# Minibinder designs against a VapC family toxin

The target is a type II toxin-antitoxin system VapC family toxin from Alphaproteobacteria.

Target sequence: MRRASNAEGVPAPLVLLDTNVIVAALAEAHEHHRPSLALFAAEPPLNMAVAAHCYAEAFTTLTRRGLSVPFQWPPGEAWAALESVASVTRLVGLSPAQSFEAVRDFSASGQIGARIYDHMIGRAASACGAKILVTWNIGHFPRLGDGLEARTPIEVLAA

Starting binder: SAEELIRQILDTIDLYGEALADAERIIRIDGLPELNKRRIAFLLPMAGRYPRRIARLTEAAIEEIERRQ

The two are predicted to dock like this:
């Protein structure tokens, strides 16, 4: 008789999924589709979290005309897919105060533009106690704090 | 090119088989009935997209072959 290994007194480490991993897992034409989807079928099951903000980013990507990956999903189909991600992951996020502080801290770093979204995802991973931030954009996360590291889906599945 | 489209069709067929095999494996895991149900409910609708993609790629490949004539 086999019980869930996660419940044997040592829970699986929490991993947080970046938006690009979620989009890749849902979009069958995406170049990274297979390894991203494989996270959801891993054995033993992964302890996966998604930041609330990442759902808004994923929705935007799935429903808009993109230059590289023009998805243009119907809004209802995009929501149904994201709802299914939420059904198998833990919903996490920054509090209003944490979100406001993240913008202030980002401003002091000298970084600009859309890199703020990477900053916010990294802070959400730290705030929820994740050990791994799962992303295809490793280079976007060079300065994660102690105990948190960025890995690709392939690297996660190989461990 | 038609050759690239055919390769994408074959890859999508493999993805479909992989998703079905994963669902079959997950249904046999003891001790996790609620998680297994949610994982299968996620995977099977996702697998339903592969036949539609195969159909779209097949139509595109036929059009490309006809355009060459």
């Amino acid at each position: 008789m086999r019980r869930a290994s996660n419940a044997e007194g040592v829970p699986a480490p929490l991993v947080l999924l970046d938006t690009n991993v979620i989009v890749a897992a849902l979009a069958e034409a995406h170049e990274h589709h297979r390894p991203s989807l494989a996270l959801f079928a891993a054995e033993p099951p992964l302890n996966m979290a998604v930041a609330a903000h990442c759902y808004a980013e994923a929705f935007t990507t799935l429903t808009r005309r993109g230059l590289s990956v023009p998805f243009q999903w119907p809004p209802g189909e995009a929501w149904a897919a994201l709802e299914s991600v939420a059904s198998v992951t833990r919903l996490v996020g920054l509090s209003p105060a944490q979100s406001f502080e993240a913008v202030r801290d980002f401003s002091a770093s000298g970084q600009i533009g859309a890199r703020i979204y990477d900053h916010m995802i990294g802070r959400a991973a730290s705030a929820c106690g994740a050990k791994i931030l799962v992303t295809w954009n490793i280079g976007h996360f060079p300065r994660l704090g102690d105990g948190l590291e960025a890995r690709t889906p392939i690297e996660v599945l190989a461990a | 090119s038609a050759e690239e489209l055919i390769r994408q069709i074959l890859d999508t067929i493999d993805l479909y088989g992989e998703a079905l095999a994963d669902a079959e494996r997950i249904i046999r895991i003891d001790g996790l009935p609620e998680l297994n149900k949610r994982r299968i409910a996620f995977l099977l609708p996702m697998a339903g997209r592969y036949p539609r993609r195969i159909a779209r790629l097949t139509e595109a490949a036929i059009e490309e072959i006809e355009r060459r004539q």

All structures and binding changes here are computed predictions, not measurements.

## 1. I27->Y

The binder swap I27->Y improves predicted affinity over the starting design. Neither side chain at this helix 1 position makes steady contact with the target, so the contacts do not explain the gain. This becomes the working design.

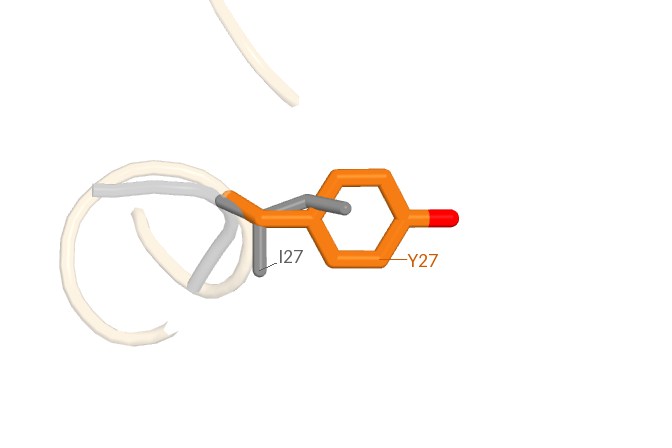
Binder swap I27->Y, with the old side chain gray and the new one orange; target residues, blue in these close-ups, are too distant to appear. Here and below, any dashes link polar atoms that lie close in one sampled model; the discussion ignores those that don't recur across predictions.

## 2. F42->K

With F42->K in place, the target is predicted to be engaged far worse than by the working design. In helix 2, F42 nestles among target L26, L37, F40, S84, V85 and V88. The lysine variant yields no reliable binding pose, probably because a charged, flexible chain cannot replace an aromatic ring in this largely nonpolar patch. F42 stays.

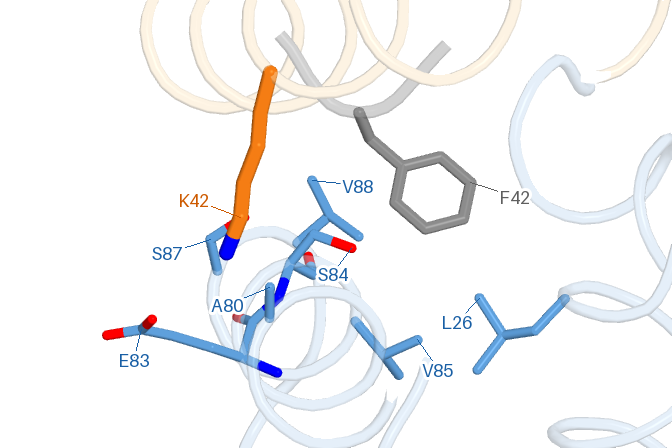
F42->K laid onto the earlier pose, with target residues including L26, S84, V85 and V88.

## 3. A55->P

With A55->P, the binder falls far below the working design in predicted binding. A55 has no steady target contact, yet the variant cannot be placed with confidence. Proline lacks a backbone amide hydrogen and may distort helix 2, which carries much of the interface. A55 stays.

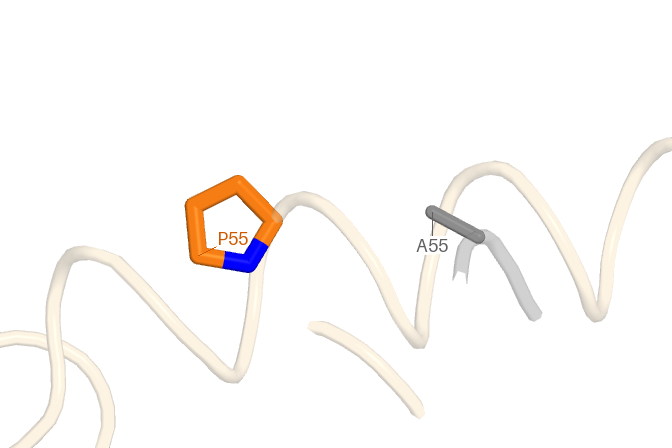
A55->P laid onto the earlier pose, with no target residue close enough to draw.

## 4. R53->K

Given R53->K, the design is expected to fall short of the working design in binding the target. R53, in helix 2, lies against target E28 and A29. Lysine keeps the charge but reaches only E28, and binder R49 stops resting against E28. New contacts from binder E18 to target R34 and from binder R39 to the target A41 backbone apparently do not compensate. Arginine's longer, broader side chain may fit better here, and it stays.

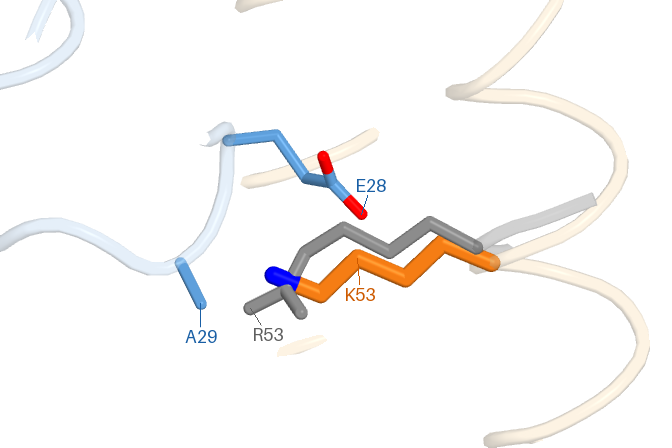
R53->K beside target E28 and A29.

## 5. P45->Y

The P45->Y design is predicted to bind more strongly than the working design. Binder P45, in helix 2, makes no steady target contact. Tyrosine lies against target A81 and S84 and hydrogen-bonds to the A81 backbone. The gain may come from these contacts, from removing a proline within a helix, or from both. Y45 joins Y27 in the working design.

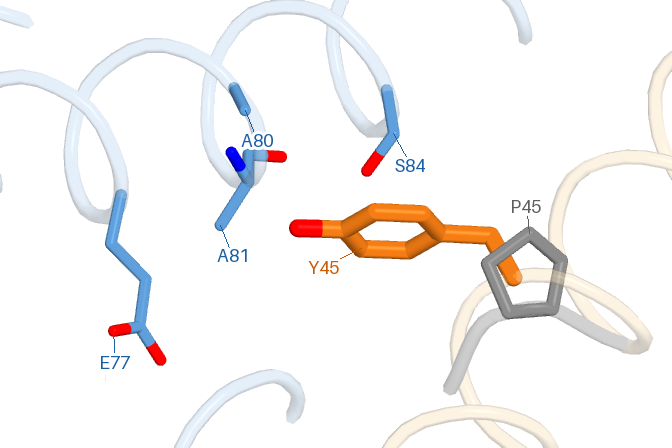
P45->Y with target E77, A80, A81 and S84.

## 6. D22->P

The swap D22->P worsens predicted affinity. Like the aspartate, proline touches target A41, but binder R39 loses its hydrogen bond to the target F40 backbone and binder R53 loses contact with target A29. Proline plausibly disturbs helix 1 and shifts the fit. D22 stays.

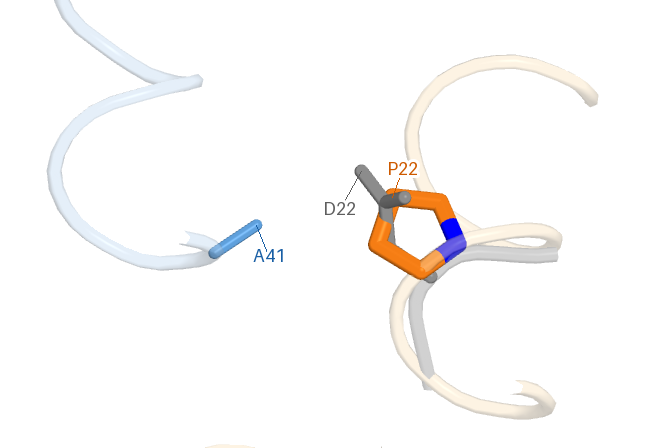
D22->P beside target A41.

## 7. D14->M and L43->M

With D14->M and L43->M in place, the target is predicted to be engaged about as well as by the working design. Binder position 14, in helix 1, only grazes target R34 before and after. In helix 2, M43 keeps the leucine's contact with target A41 and adds L37. Binder I26 also settles against target A41, and binder R52 forms a salt bridge with target E77. The additions bring no clear net benefit, and neither swap is kept.

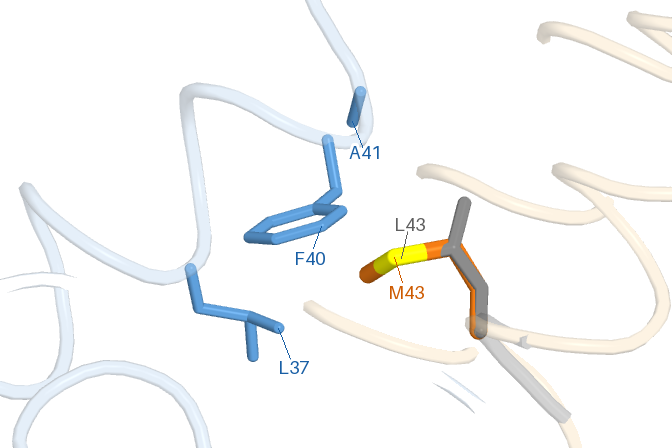
L43->M with target L37, F40 and A41.

## 8. I26->E

With I26->E, the binder underperforms the working design by a large margin in predicted binding. Binder I26, in helix 1, brushes target A41 and E43, whereas glutamate holds no steady contact. Binder R39 gains contact with target A41, but binder F42 loses target L26. A negative charge near target E43 may be unfavorable, or the isoleucine may support the binder's own fold. I26 stays.

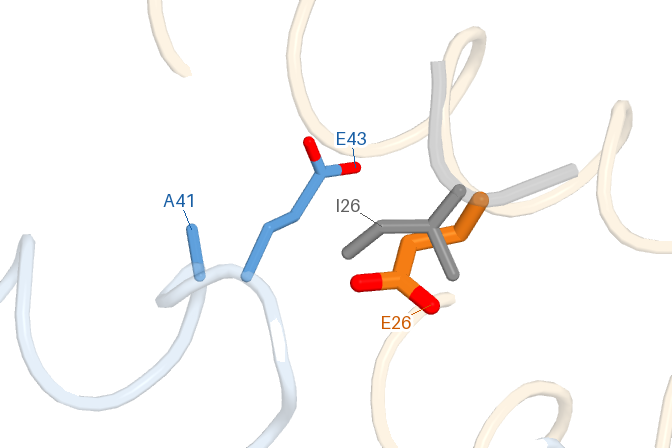
I26->E near target A41 and E43.

## 9. Y50->N

Given Y50->N, the design is expected to fall far short of the working design in binding. Y50, in helix 2, rests against target E28 and hydrogen-bonds to target H33. With asparagine, no dependable pose emerges. It can form hydrogen bonds, but probably lacks the reach and ring surface to serve both partners. Y50 stays.

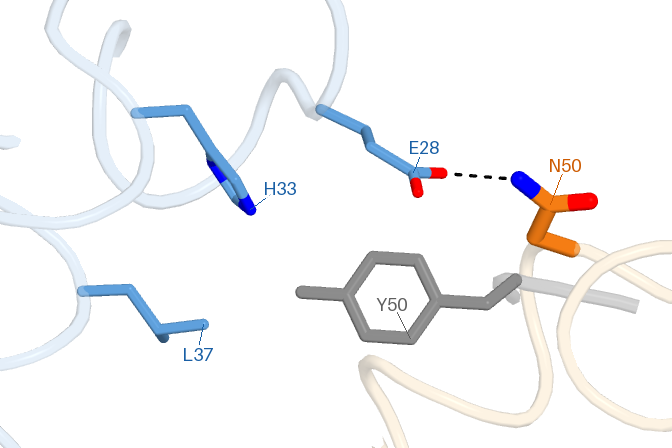
Y50->N laid onto the earlier pose, with target E28, H33 and L37.

## 10. D22->G

The D22->G design is predicted to bind more weakly than the working design. Glycine has no side chain and loses the contact with target A41. Proline keeps that contact and also fares worse, so a likelier shared cause is that both residues destabilize helix 1. D22 again stays.

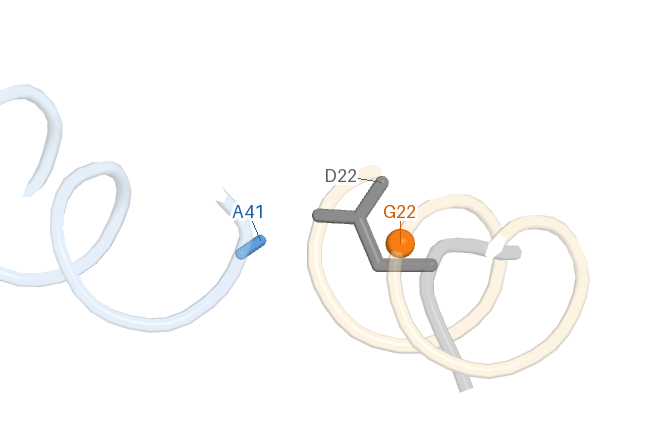
D22->G beside target A41.

## 11. L35->W

The swap L35->W leaves predicted affinity about the same. L35, in helix 2, only skims target P45 and V88, while tryptophan sits more firmly against target P45. Extra bulk at this edge of the interface seems tolerated but unrewarded, and the swap is not kept.

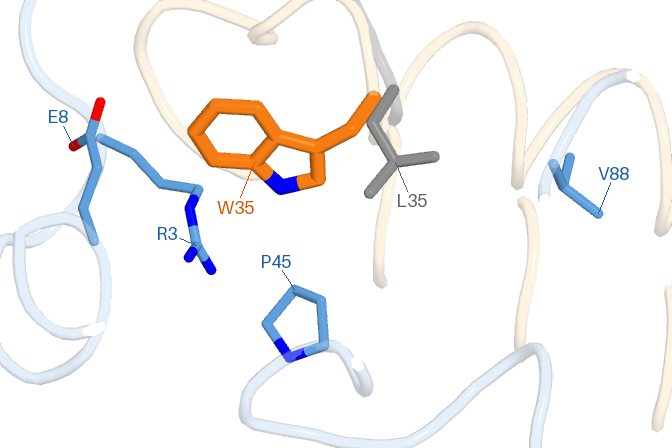
L35->W with target R3, E8, P45 and V88.

## 12. R39->W

With R39->W in place, the target is predicted to be engaged far worse than by the working design. R39, in helix 2, hydrogen-bonds to the backbone of target F40 and A42, forms a salt bridge with target E43 and leans on target P45. The tryptophan variant has no convincing pose, probably because a rigid, neutral ring cannot reproduce this polar network. R39 stays.

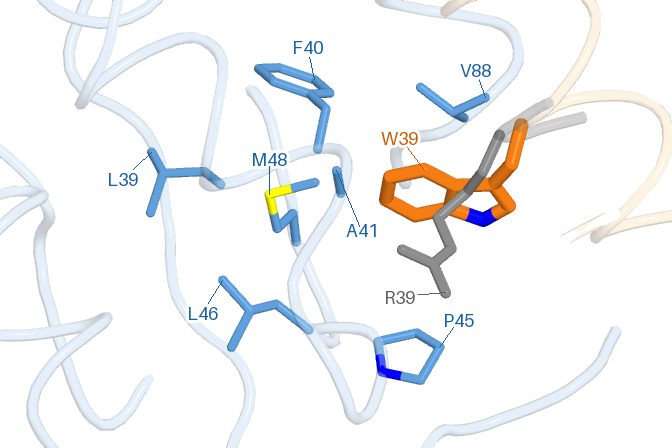
R39->W laid onto the earlier pose, with target residues including F40, A41, P45 and V88.

## 13. Y16->H and P51->A

With Y16->H and P51->A, the binder outperforms the working design in predicted binding. Neither position, in helix 1 and helix 2 respectively, contacts the target steadily before or after. Binder R53 gains a salt bridge with target E28 while losing target A29, and binder L43 loses target A41. Replacing proline may let helix 2 settle differently, but neither swap is tested alone, so neither can take the credit. Both enter the working design.

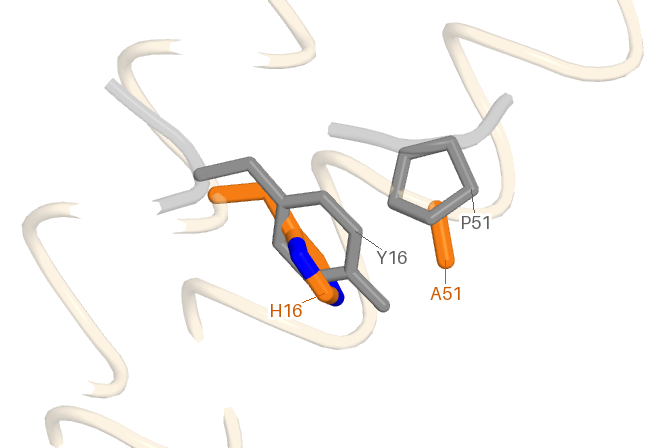
Y16->H and P51->A, with no target residue close enough to draw.

## 14. E66->K

Given E66->K, the design is expected to roughly equal the working design in binding. Neither residue, near the end of helix 2, touches the target steadily, which may be why reversing the charge matters little. The swap is not kept.

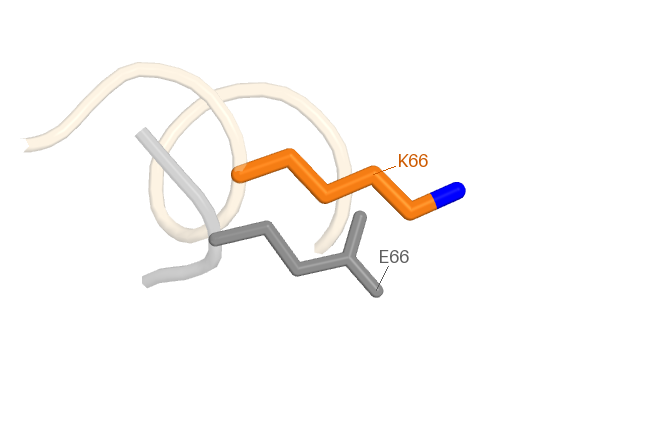
E66->K, with no target residue in range.

## 15. T58->I

The T58->I design is predicted to bind on par with the working design. This helix 2 position stays clear of the target as it becomes more hydrophobic, and the only added contact is between binder L35 and target P45. T58 stays.

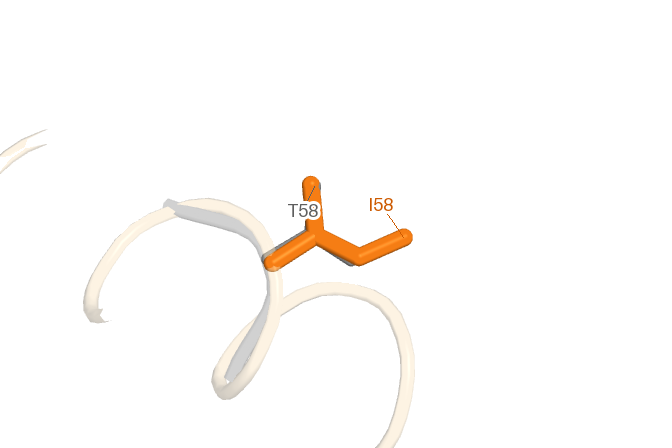
T58->I, with no target residue nearby.

## 16. R68->E

The swap R68->E roughly maintains predicted affinity. This charge reversal at the tip of helix 2 makes no steady target contact. Binder L35 again meets target P45 without evident benefit, and R68 stays.

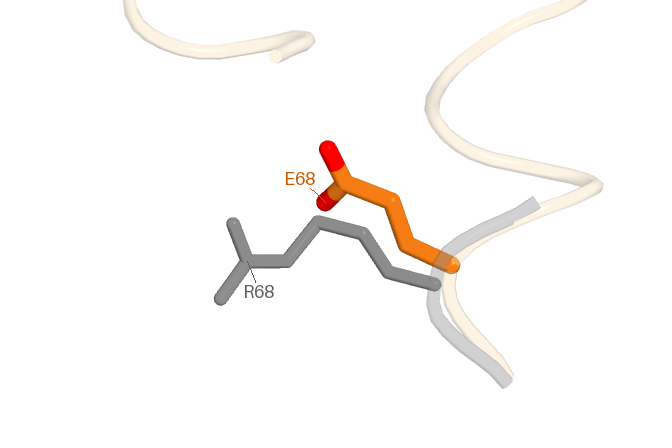
R68->E, with no target residue close enough to draw.

## 17. E34->D

With E34->D in place, the target is predicted to be engaged about as well as by the working design. The shorter acid in helix 2, like the original, has no steady target partner. Binder L35 gains target P45 and binder R38 hydrogen-bonds to the target S87 backbone, apparently to little effect. E34 stays.

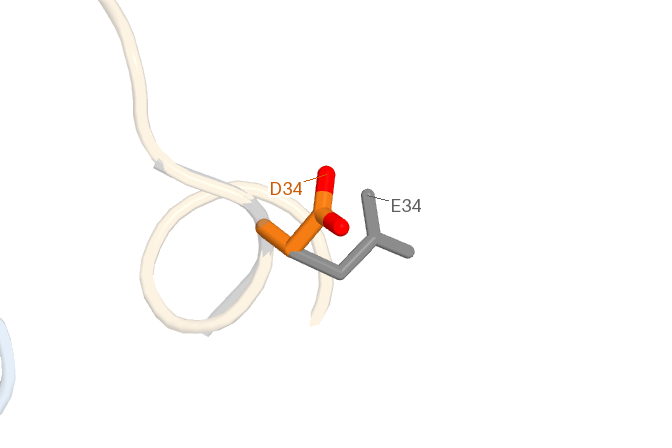
E34->D, with no target residue in range.

## 18. L32->E

With L32->E, the binder roughly matches the working design in predicted binding. L32, in the loop between the helices, has no steady target contact, and glutamate only brushes target R3, A4 and S5. Binder I26, I29 and L35 gain contacts with target A41, E43 and P45, respectively, but these seem too peripheral to matter. The swap is not kept.

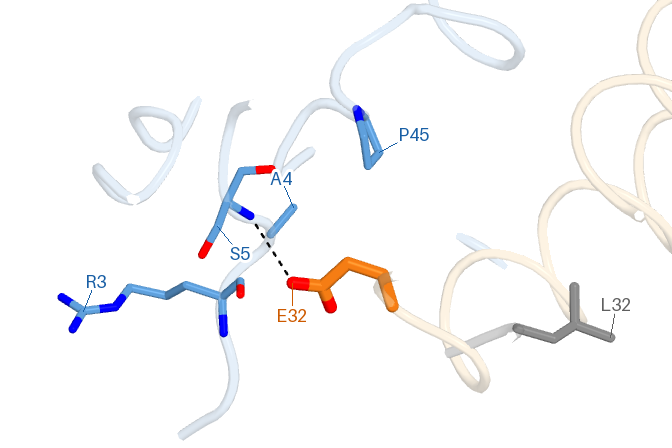
L32->E, with the old binder laid onto the new pose, near target R3, A4, S5 and P45.

## Overall best design

Design 13 is the best overall, carrying Y16->H, I27->Y, P45->Y and P51->A. It is predicted to bind far better than the starting design, with a confidently modelled interface.

Final binder: SAEELIRQILDTIDLHGEALADAERIYRIDGLPELNKRRIAFLLYMAGRYARRIARLTEAAIEEIERRQ

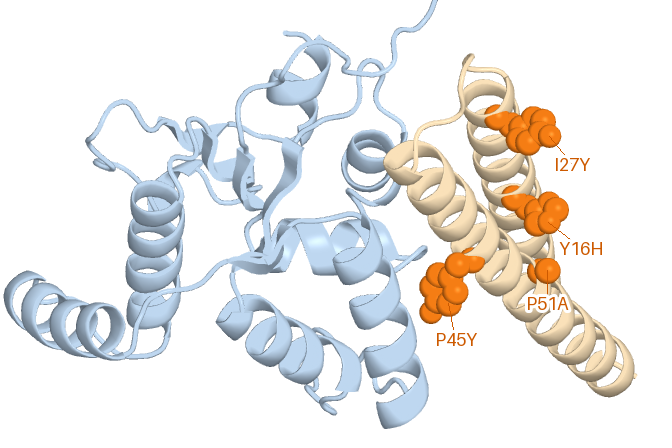
The final complex, with the target pale blue, the binder pale orange and side chains that differ from the start as orange spheres.

## What the target wants from a binder

The predictions favor an interface carried mainly by helix 2. Binder position 42 calls for a large nonpolar side chain such as phenylalanine against target L26, L37, F40, S84 and V85. Tyrosine suits position 45, by target A81 and S84, and position 50, by target E28 and H33, offering both a ring and a hydrogen bond. Arginine is favored at 39, for target E43 and the nearby backbone, and at 53, for target E28.

Other contacts persist but are not tested by swaps. Binder M46 meets target L26, and binder R49 pairs with target E28 and E77. From helix 1, L15 and E18 engage target R34, and R25 pairs with target E43.

The predictions disfavor a positive charge at binder position 42, a negative one at 26, a short side chain at 50, a bulky aromatic at 39, proline at 22 or 55, and glycine at 22. Extra contacts at the rim and charge reversals near the binder's C-terminus make little predicted difference.